Client: The target is fibrinogen-like protein A from Pomacea canaliculata.

Target sequence: MDTTDGGWLVIQRRRDFTVDFNRSWTEYKNGFGNISGDYWLGLDAIGKLMNHSYSRLRVDLVADPGRKYWAEYGEFFFSAIFYGDSPIRGYGLHVSGYSGDAGNGLTPSYQRDFITYDRNLNGCFSSRKGAWWYPYDCSTTTNLFTPDKNDMTWGDIGRVTFSEMKIKSEWY

Starting minibinder: GIKYNYKAGSPENEAAFQIVNKMIEELKDELERKLKAQGKSKKETRNARWRLAQKLSSLKHTFAGDLDEILEKLRKLLEEELAQ

This is the structural model for those sequences.
Amino acid sequence: MDTTDGGWLVIQRRRDFTVDFNRSWTEYKNGFGNISGDYWLGLDAIGKLMNHSYSRLRVDLVADPGRKYWAEYGEFFFSAIFYGDSPIRGYGLHVSGYSGDAGNGLTPSYQRDFITYDRNLNGCFSSRKGAWWYPYDCSTTTNLFTPDKNDMTWGDIGRVTFSEMKIKSEWY
Amino acid sequence: GIKYNYKAGSPENEAAFQIVNKMIEELKDELERKLKAQGKSKKETRNARWRLAQKLSSLKHTFAGDLDEILEKLRKLLEEELAQ
Repeated sequence: MDTTDGGWLVIQRRRDFTVDFNRSWTEYKNGFGNISGDYWLGLDAIGKLMNHSYSRLRVDLVADPGRKYWAEYGEFFFSAIFYGDSPIRGYGLHVSGYSGDAGNGLTPSYQRDFITYDRNLNGCFSSRKGAWWYPYDCSTTTNLFTPDKNDMTWGDIGRVTFSEMKIKSEWY
Repeated sequence: GIKYNYKAGSPENEAAFQIVNKMIEELKDELERKLKAQGKSKKETRNARWRLAQKLSSLKHTFAGDLDEILEKLRKLLEEELAQ
């Protein structure tokens, strides 16, 4: 799916579930997995790619029995957050300009911080659901970072068996 | 009046959080419309929109107080961006 508009960089893939996504804050910042298979590029690398400009985000999904869906966002970036003198990087999710046939599964996560088991700022981490940009009430029908294949979901589609998140960075 | 907490983690705050989010989107769209009307290039407009979005997000995540106050402060950021 990296050929839809050309120039897309894959930042997350869930295809064979051979890579454990129950990872620490540091691991989500640095990235993990196999770039040719399942992986996460890393919040820091993604954030640097989006510095000074917005990026488009595309999400490609497959649900049983092989139905394909897509979502695209014309604006995607992470916010930087500071408390007093100490920088706290929450990697708040900013998306807008939705199009596609998958439905806007990221609405509850808009401007919510990224949560891992060891940096669980809003208390929403769950070992079953894993890391994600959880809304205040911890309720979301979308999570692409679940440890178990059977728990990965996107909005009204429900369970998905494949995900690929990719960005197209427009410098200037 | 209605309160807004920058932590955005309480049920009492959820309606205010949604109002703030809606204002942020409206301000970004307003900036884009005004810059396009001034004949700014696509690149210039995208850069300005990104700068405004970062400033609005930073204020949203650091503010606690009256909802009317943060909405006024958010609009002021748009005005400052347009004055550049």

All structures and outcomes discussed here are computed predictions, not laboratory measurements.

The first round is K60H, in the binder's second helix. How does it fare?

Consultant: Predicted binding is much stronger, and this becomes the incumbent. Binder Lys60 hydrogen-bonds to target Gln111 and lies against it, whereas histidine only grazes it. Elsewhere, binder Phe17 gains contact with Gln111, and binder Lys28 forms hydrogen bonds to target His94 and Ser96. The benefit may therefore be indirect, with the shorter side chain letting the first helix settle better.

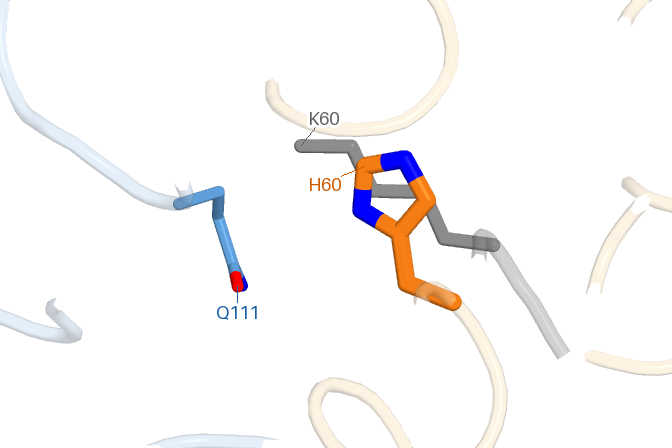
K60H beside target Gln111, with the old side chain gray, the new one orange and target residues blue. Each close-up shows one of several predicted models, with close polar atoms joined by dashes; a bond that most other predictions lack is treated as absent in the text.

Client: What about Q54N, in the same helix?

Consultant: It brings a large predicted loss. Binder Gln54 rests on target Phe77, while asparagine, one carbon shorter, only brushes the stretch from Phe77 to Ala80. Binder Lys28 also loses its new hydrogen bonds. The amide is still there, so reach probably matters.

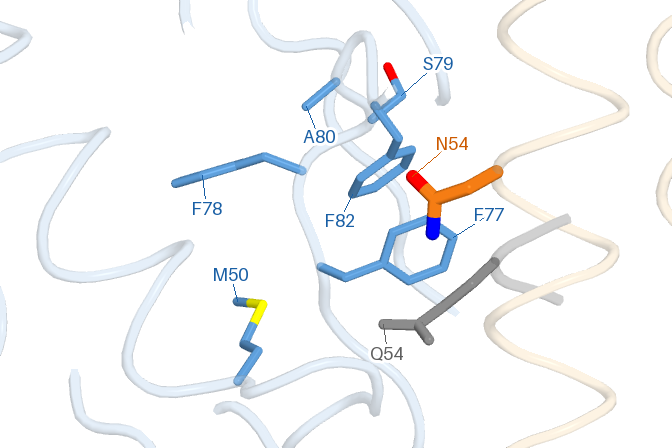
Q54N near target Phe77, Phe78, Ser79 and Ala80.

Client: And S57Q, about a helical turn further along?

Consultant: That is computed to be highly unfavorable. Binder Ser57 sits against target Phe77 and hydrogen-bonds to His94 and Gln111. With glutamine, no reliable binding arrangement emerges, so there are no new contacts to inspect. A plausible reading is that this spot fits a small hydroxyl but not a longer amide.

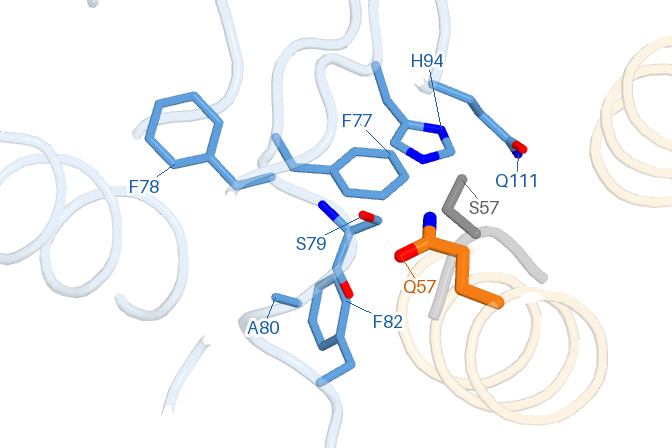
S57Q with target Phe77, His94 and Gln111.

Client: What happens with W50S/S57Q?

Consultant: Predicted binding is much weaker, and the binder's placement is again uncertain. Serine removes the large ring of binder Trp50, in the second helix, which leans on the target's strand residues Ser53 and Tyr54. But S57Q does comparable harm alone, so the effect of W50S cannot be separated out.

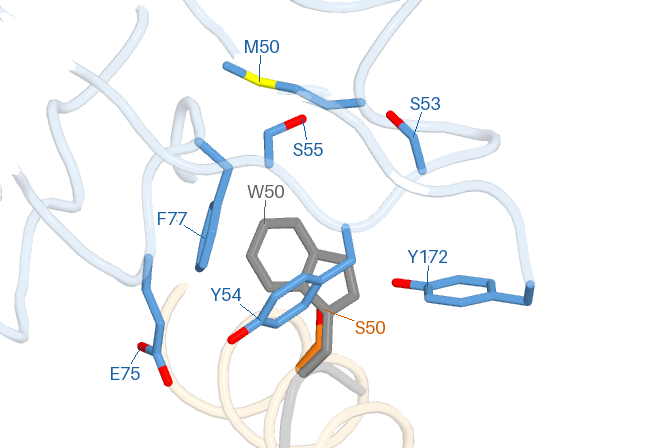
W50S, with the variant laid onto the earlier design's pose, near target Ser53, Tyr54 and Phe77.

Client: How does P11S/K28L do, in the first helix?

Consultant: The pair is predicted to destabilize the complex severely, leaving no dependable pose. Binder Pro11 only skims target Tyr136, but binder Lys28 forms a salt bridge with target Glu75 and hydrogen bonds to His94 and Ser96. Leucine can do neither, which makes it the likelier cause, though neither substitution is tried alone.

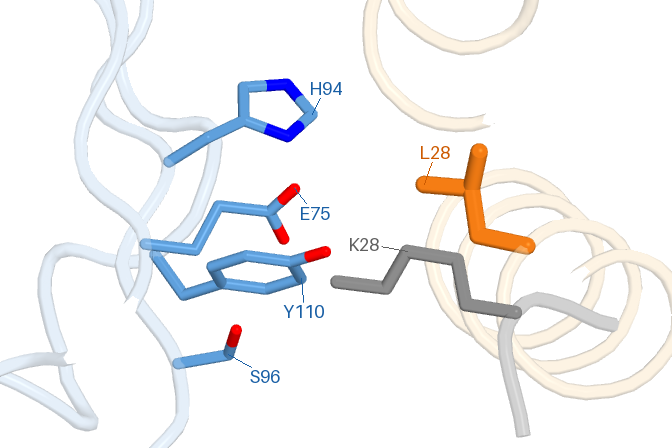
K28L facing target Glu75, His94 and Ser96.

Client: Back in the second helix, what about R49N/S58Y?

Consultant: This is predicted to be very damaging, with no trustworthy arrangement of the complex. Asparagine lacks the charge behind binder Arg49's salt bridge to target Glu75. Tyrosine adds a bulky ring where binder Ser58 just reaches target Ala80. Lost charge pairing, crowding or both could be responsible.

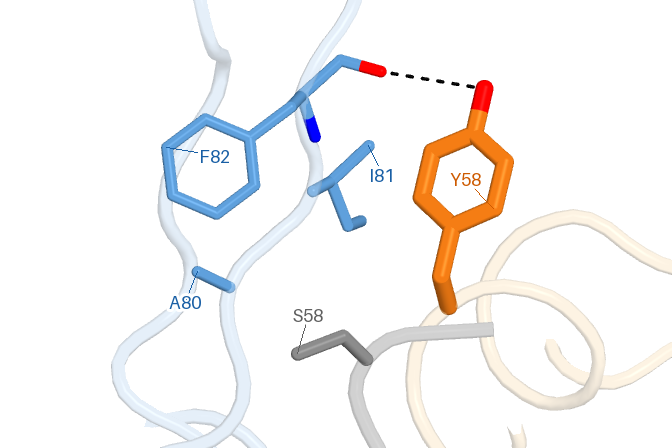
S58Y beside target Ala80, Ile81 and Phe82.

Client: What does N21P do?

Consultant: It causes a large predicted loss. Binder Asn21 lies within the first helix, against the target's loop residues Tyr110 and Gln111, and the proline variant cannot be placed with confidence. Proline has no backbone amide hydrogen and tends to kink helices, so it may distort this whole binding face.

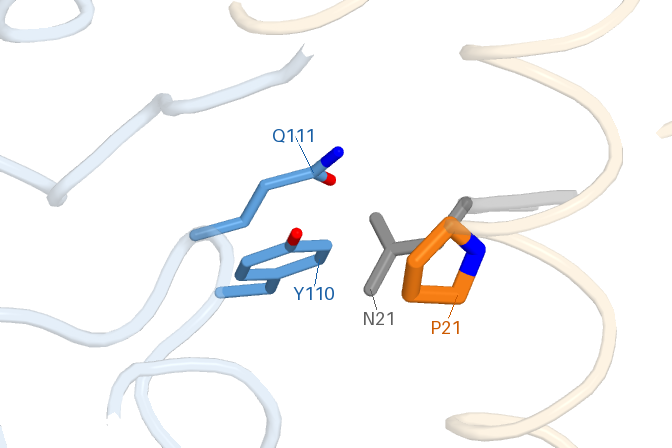
N21P next to target Tyr110 and Gln111.

Client: And G9Q/W50Y?

Consultant: The pair is computed to be favorable, and both substitutions join the incumbent. In the binder's early loop, Gly9 hardly meets target Tyr136, whereas glutamine rests against it. At binder position 50, tyrosine trades tryptophan's contacts with target Ser53 and Tyr54 for Ser55, Glu75 and Phe77, and hydrogen-bonds to the backbone of Phe76. A smaller ring with a hydroxyl may suit these strands, but either substitution could supply the gain.

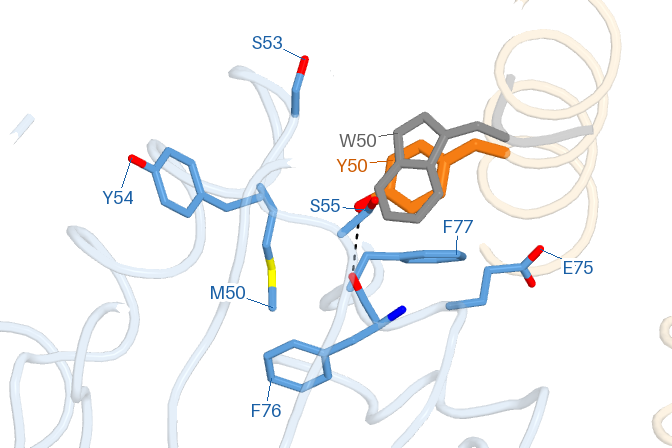
W50Y among target Ser53, Tyr54, Ser55, Glu75, Phe76 and Phe77.

Client: How about S58K?

Consultant: Predicted binding is much weaker. Binder Ser58 has only a glancing contact with target Ala80, and lysine finds no lasting partner. Binder Phe17 and Asn21 lose contact with target Gln111, while binder Glu25 comes close to target Glu75, which is also negative. This suggests the long, charged side chain shifts the binder unfavorably.

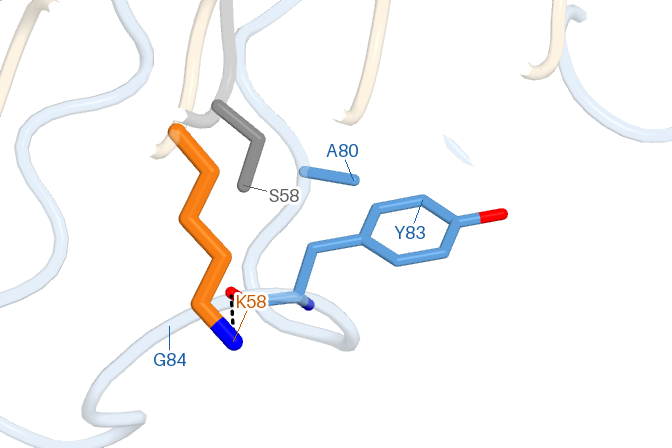
S58K near target Ala80, Tyr83 and Gly84.

Client: What comes of Y6F, in the early loop?

Consultant: It is computed to be unfavorable, though less so than the preceding substitution. Binder Tyr6 lies against target Asp113 and hydrogen-bonds both to it and to the backbone of Gln111. Phenylalanine, lacking the hydroxyl, makes only faint contact with either. Binder Gln9 gains backbone hydrogen bonds to target Asn122 and Tyr136, but these apparently do not compensate.

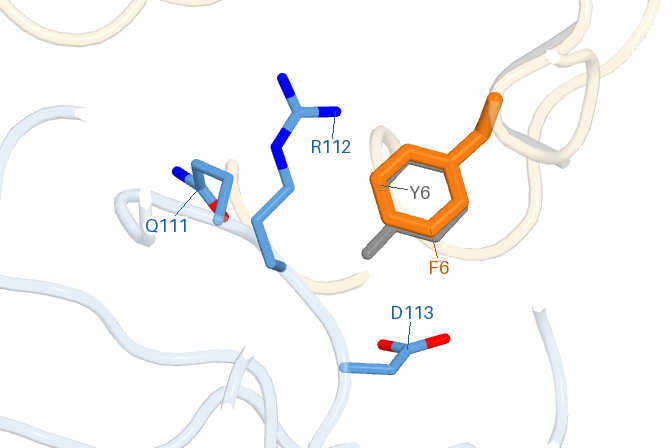
Y6F with target Gln111, Arg112 and Asp113.

Client: And its neighbor, with K7G?

Consultant: That is predicted to be advantageous, so it is carried into the incumbent. Neither lysine nor glycine at binder position 7 holds a contact with the target. Further away, binder Arg46 and Tyr50 gain contact with target Tyr54, and binder Asn47 with Tyr172, while some other contacts disappear. Glycine may let the loop relax, but the contacts do not clearly explain the result.

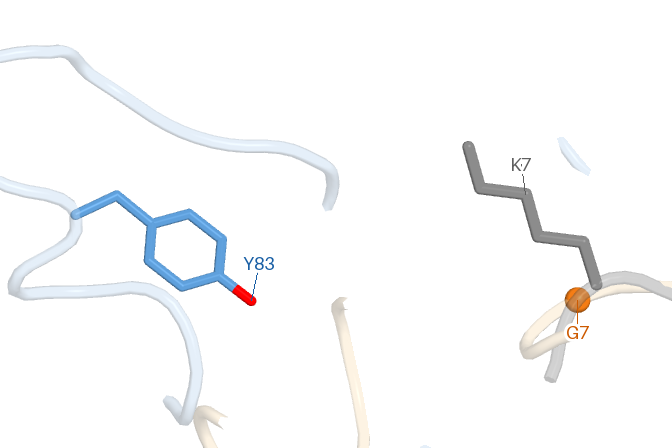
K7G with target Tyr83.

Client: What does Q54K do to that incumbent?

Consultant: It is predicted to destabilize the complex greatly. Binder Gln54 now rests on target Phe77 and Phe82 and hydrogen-bonds to Tyr172. Lysine keeps Phe77 but loses the other partners, bonding to target Asn51 instead, and binder Tyr50 loses its hydrogen bond to target Phe76. Considering asparagine too, this aromatic patch seems to favor a neutral amide with glutamine's reach.

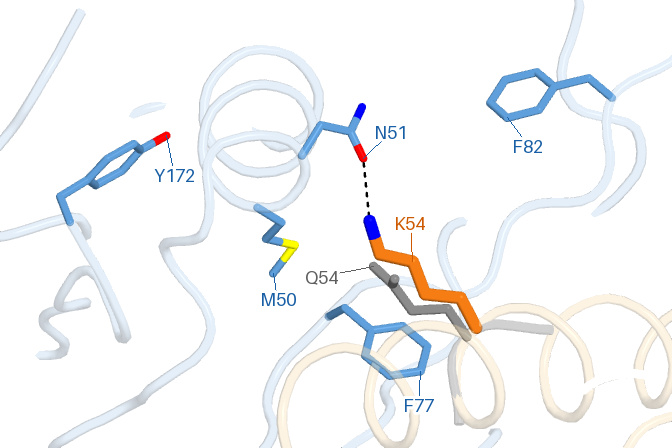
Q54K among target Asn51, Phe77, Phe82 and Tyr172.

Client: How does S58K fare now that Gly7 is in the binder?

Consultant: It again gives a large predicted loss. Here binder Ser58 sits against target Phe82, and lysine gives that up without a stable replacement. Binder Tyr50 loses its bond to the backbone of target Phe76, and binder Glu25 once more approaches target Glu75. The poor fit seems to persist across both backgrounds.

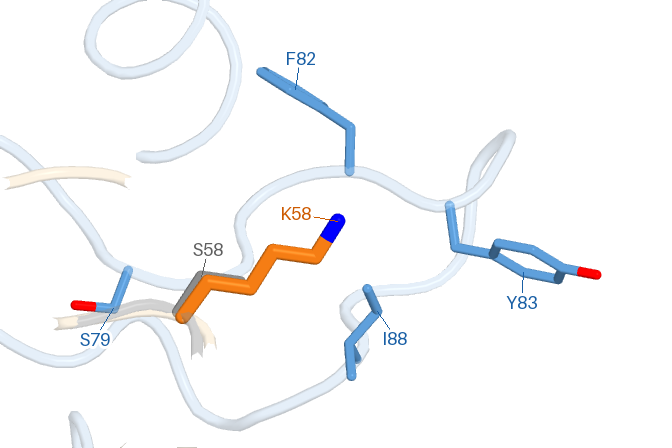
S58K beside target Ser79, Phe82 and Tyr83.

Client: And the combination A16V/S58K?

Consultant: Predicted binding is far weaker. Binder position 16, in the first helix, has no persistent target contact as alanine or valine. Lys58 again forfeits serine's contact with target Phe82, and the same negative charges draw together. S58K alone suffices for a large loss, so little can be said of valine except that it offers no rescue.

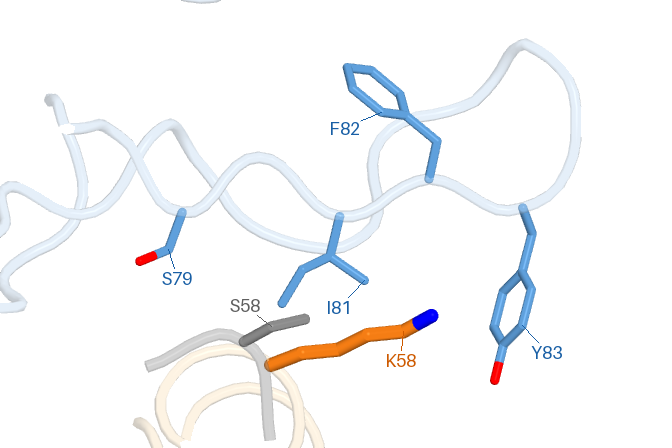
S58K, from the A16V/S58K variant, near target Ser79, Ile81, Phe82 and Tyr83.

Client: What about F17W, also in the first helix?

Consultant: It is predicted to be strongly damaging. Tryptophan lies against target Gln111 and Arg112 just as binder Phe17 does, so the local contacts do not explain it. However, binder Lys28 loses its hydrogen bonds to target His94 and Ser96, and binder Glu25 nears target Glu75. The bigger ring may nudge the helix out of position.

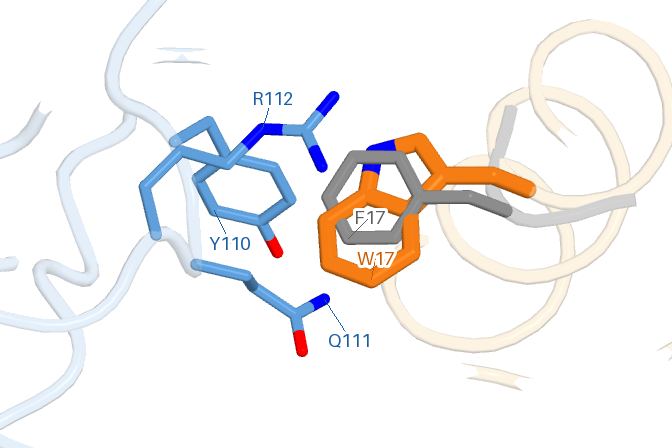
F17W against target Tyr110, Gln111 and Arg112.

Client: How does Q54K/A64S turn out?

Consultant: The pair is computed to be very unfavorable. Binder Lys54 again keeps target Phe77 and bonds to Asn51, abandoning glutamine's contacts with Phe82 and Tyr172. Binder position 64, in a strand, stays out of regular contact as alanine or serine. Q54K alone does similar harm, making it the probable cause.

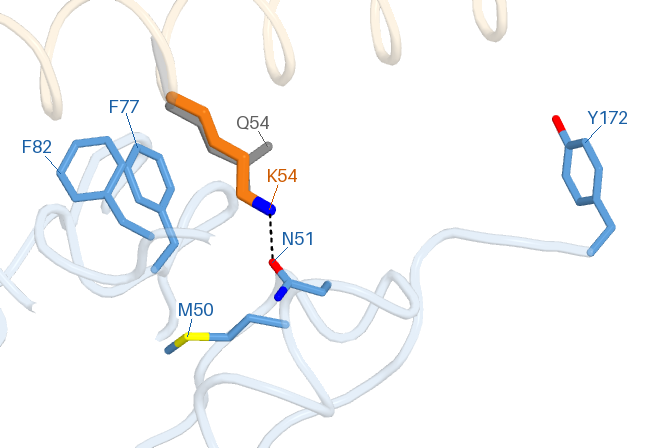
Q54K, from the Q54K/A64S variant, with target Asn51, Phe77, Phe82 and Tyr172.

Client: Which design comes out best overall?

Consultant: The incumbent carrying K7G/G9Q/W50Y/K60H. Its predicted binding is much stronger than the starting design's, and its interface is modelled with confidence.

Its sequence is: GIKYNYGAQSPENEAAFQIVNKMIEELKDELERKLKAQGKSKKETRNARYRLAQKLSSLHHTFAGDLDEILEKLRKLLEEELAQ

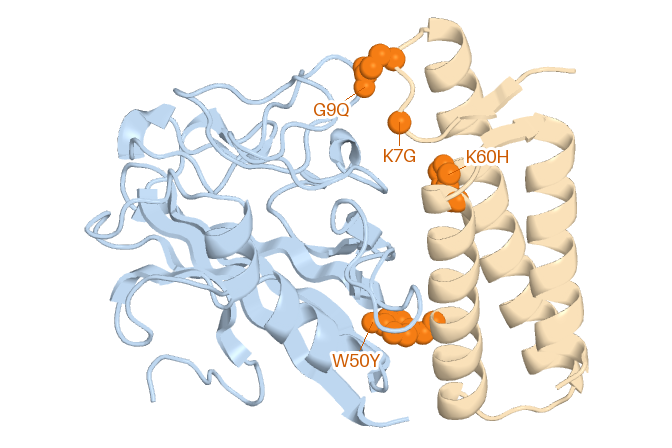
The whole final complex, with the target pale blue, the binder pale orange and side chains that differ from the start as orange spheres.

Client: So what does this target want from a binder?

Consultant: Around target Phe77, Phe82 and Tyr172, the predictions favor close-fitting, uncharged side chains: glutamine at binder position 54 and small serines at 57 and 58. Binder Tyr50 covers the neighboring strands and hydrogen-bonds to their backbone, although its benefit is seen only together with Gln9, which contacts target Tyr136.

Along the target loop from Tyr110 to Asp113, they favor a hydroxyl-bearing ring at binder position 6, phenylalanine at 17 and a helix-compatible residue at 21. Binder His61 hydrogen-bonds to target Ser79 and Gln111, though it is never varied. Histidine at 60 and glycine at 7 are preferred over lysine, probably through indirect effects.

The modelled interface also pairs charges: binder Lys28 and Arg49 with target Glu75, binder Arg46 with target Glu170, and binder Glu14 with target Arg112. None is changed in isolation, so their individual worth is uncertain.

In the binder, the predictions argue against lysine at 54 or 58, shortening Gln54, enlarging Ser57 or Phe17, proline at 21 and removing Tyr6's hydroxyl. They also favor keeping Lys28 bonded to target His94 and Ser96, and Glu25 clear of target Glu75.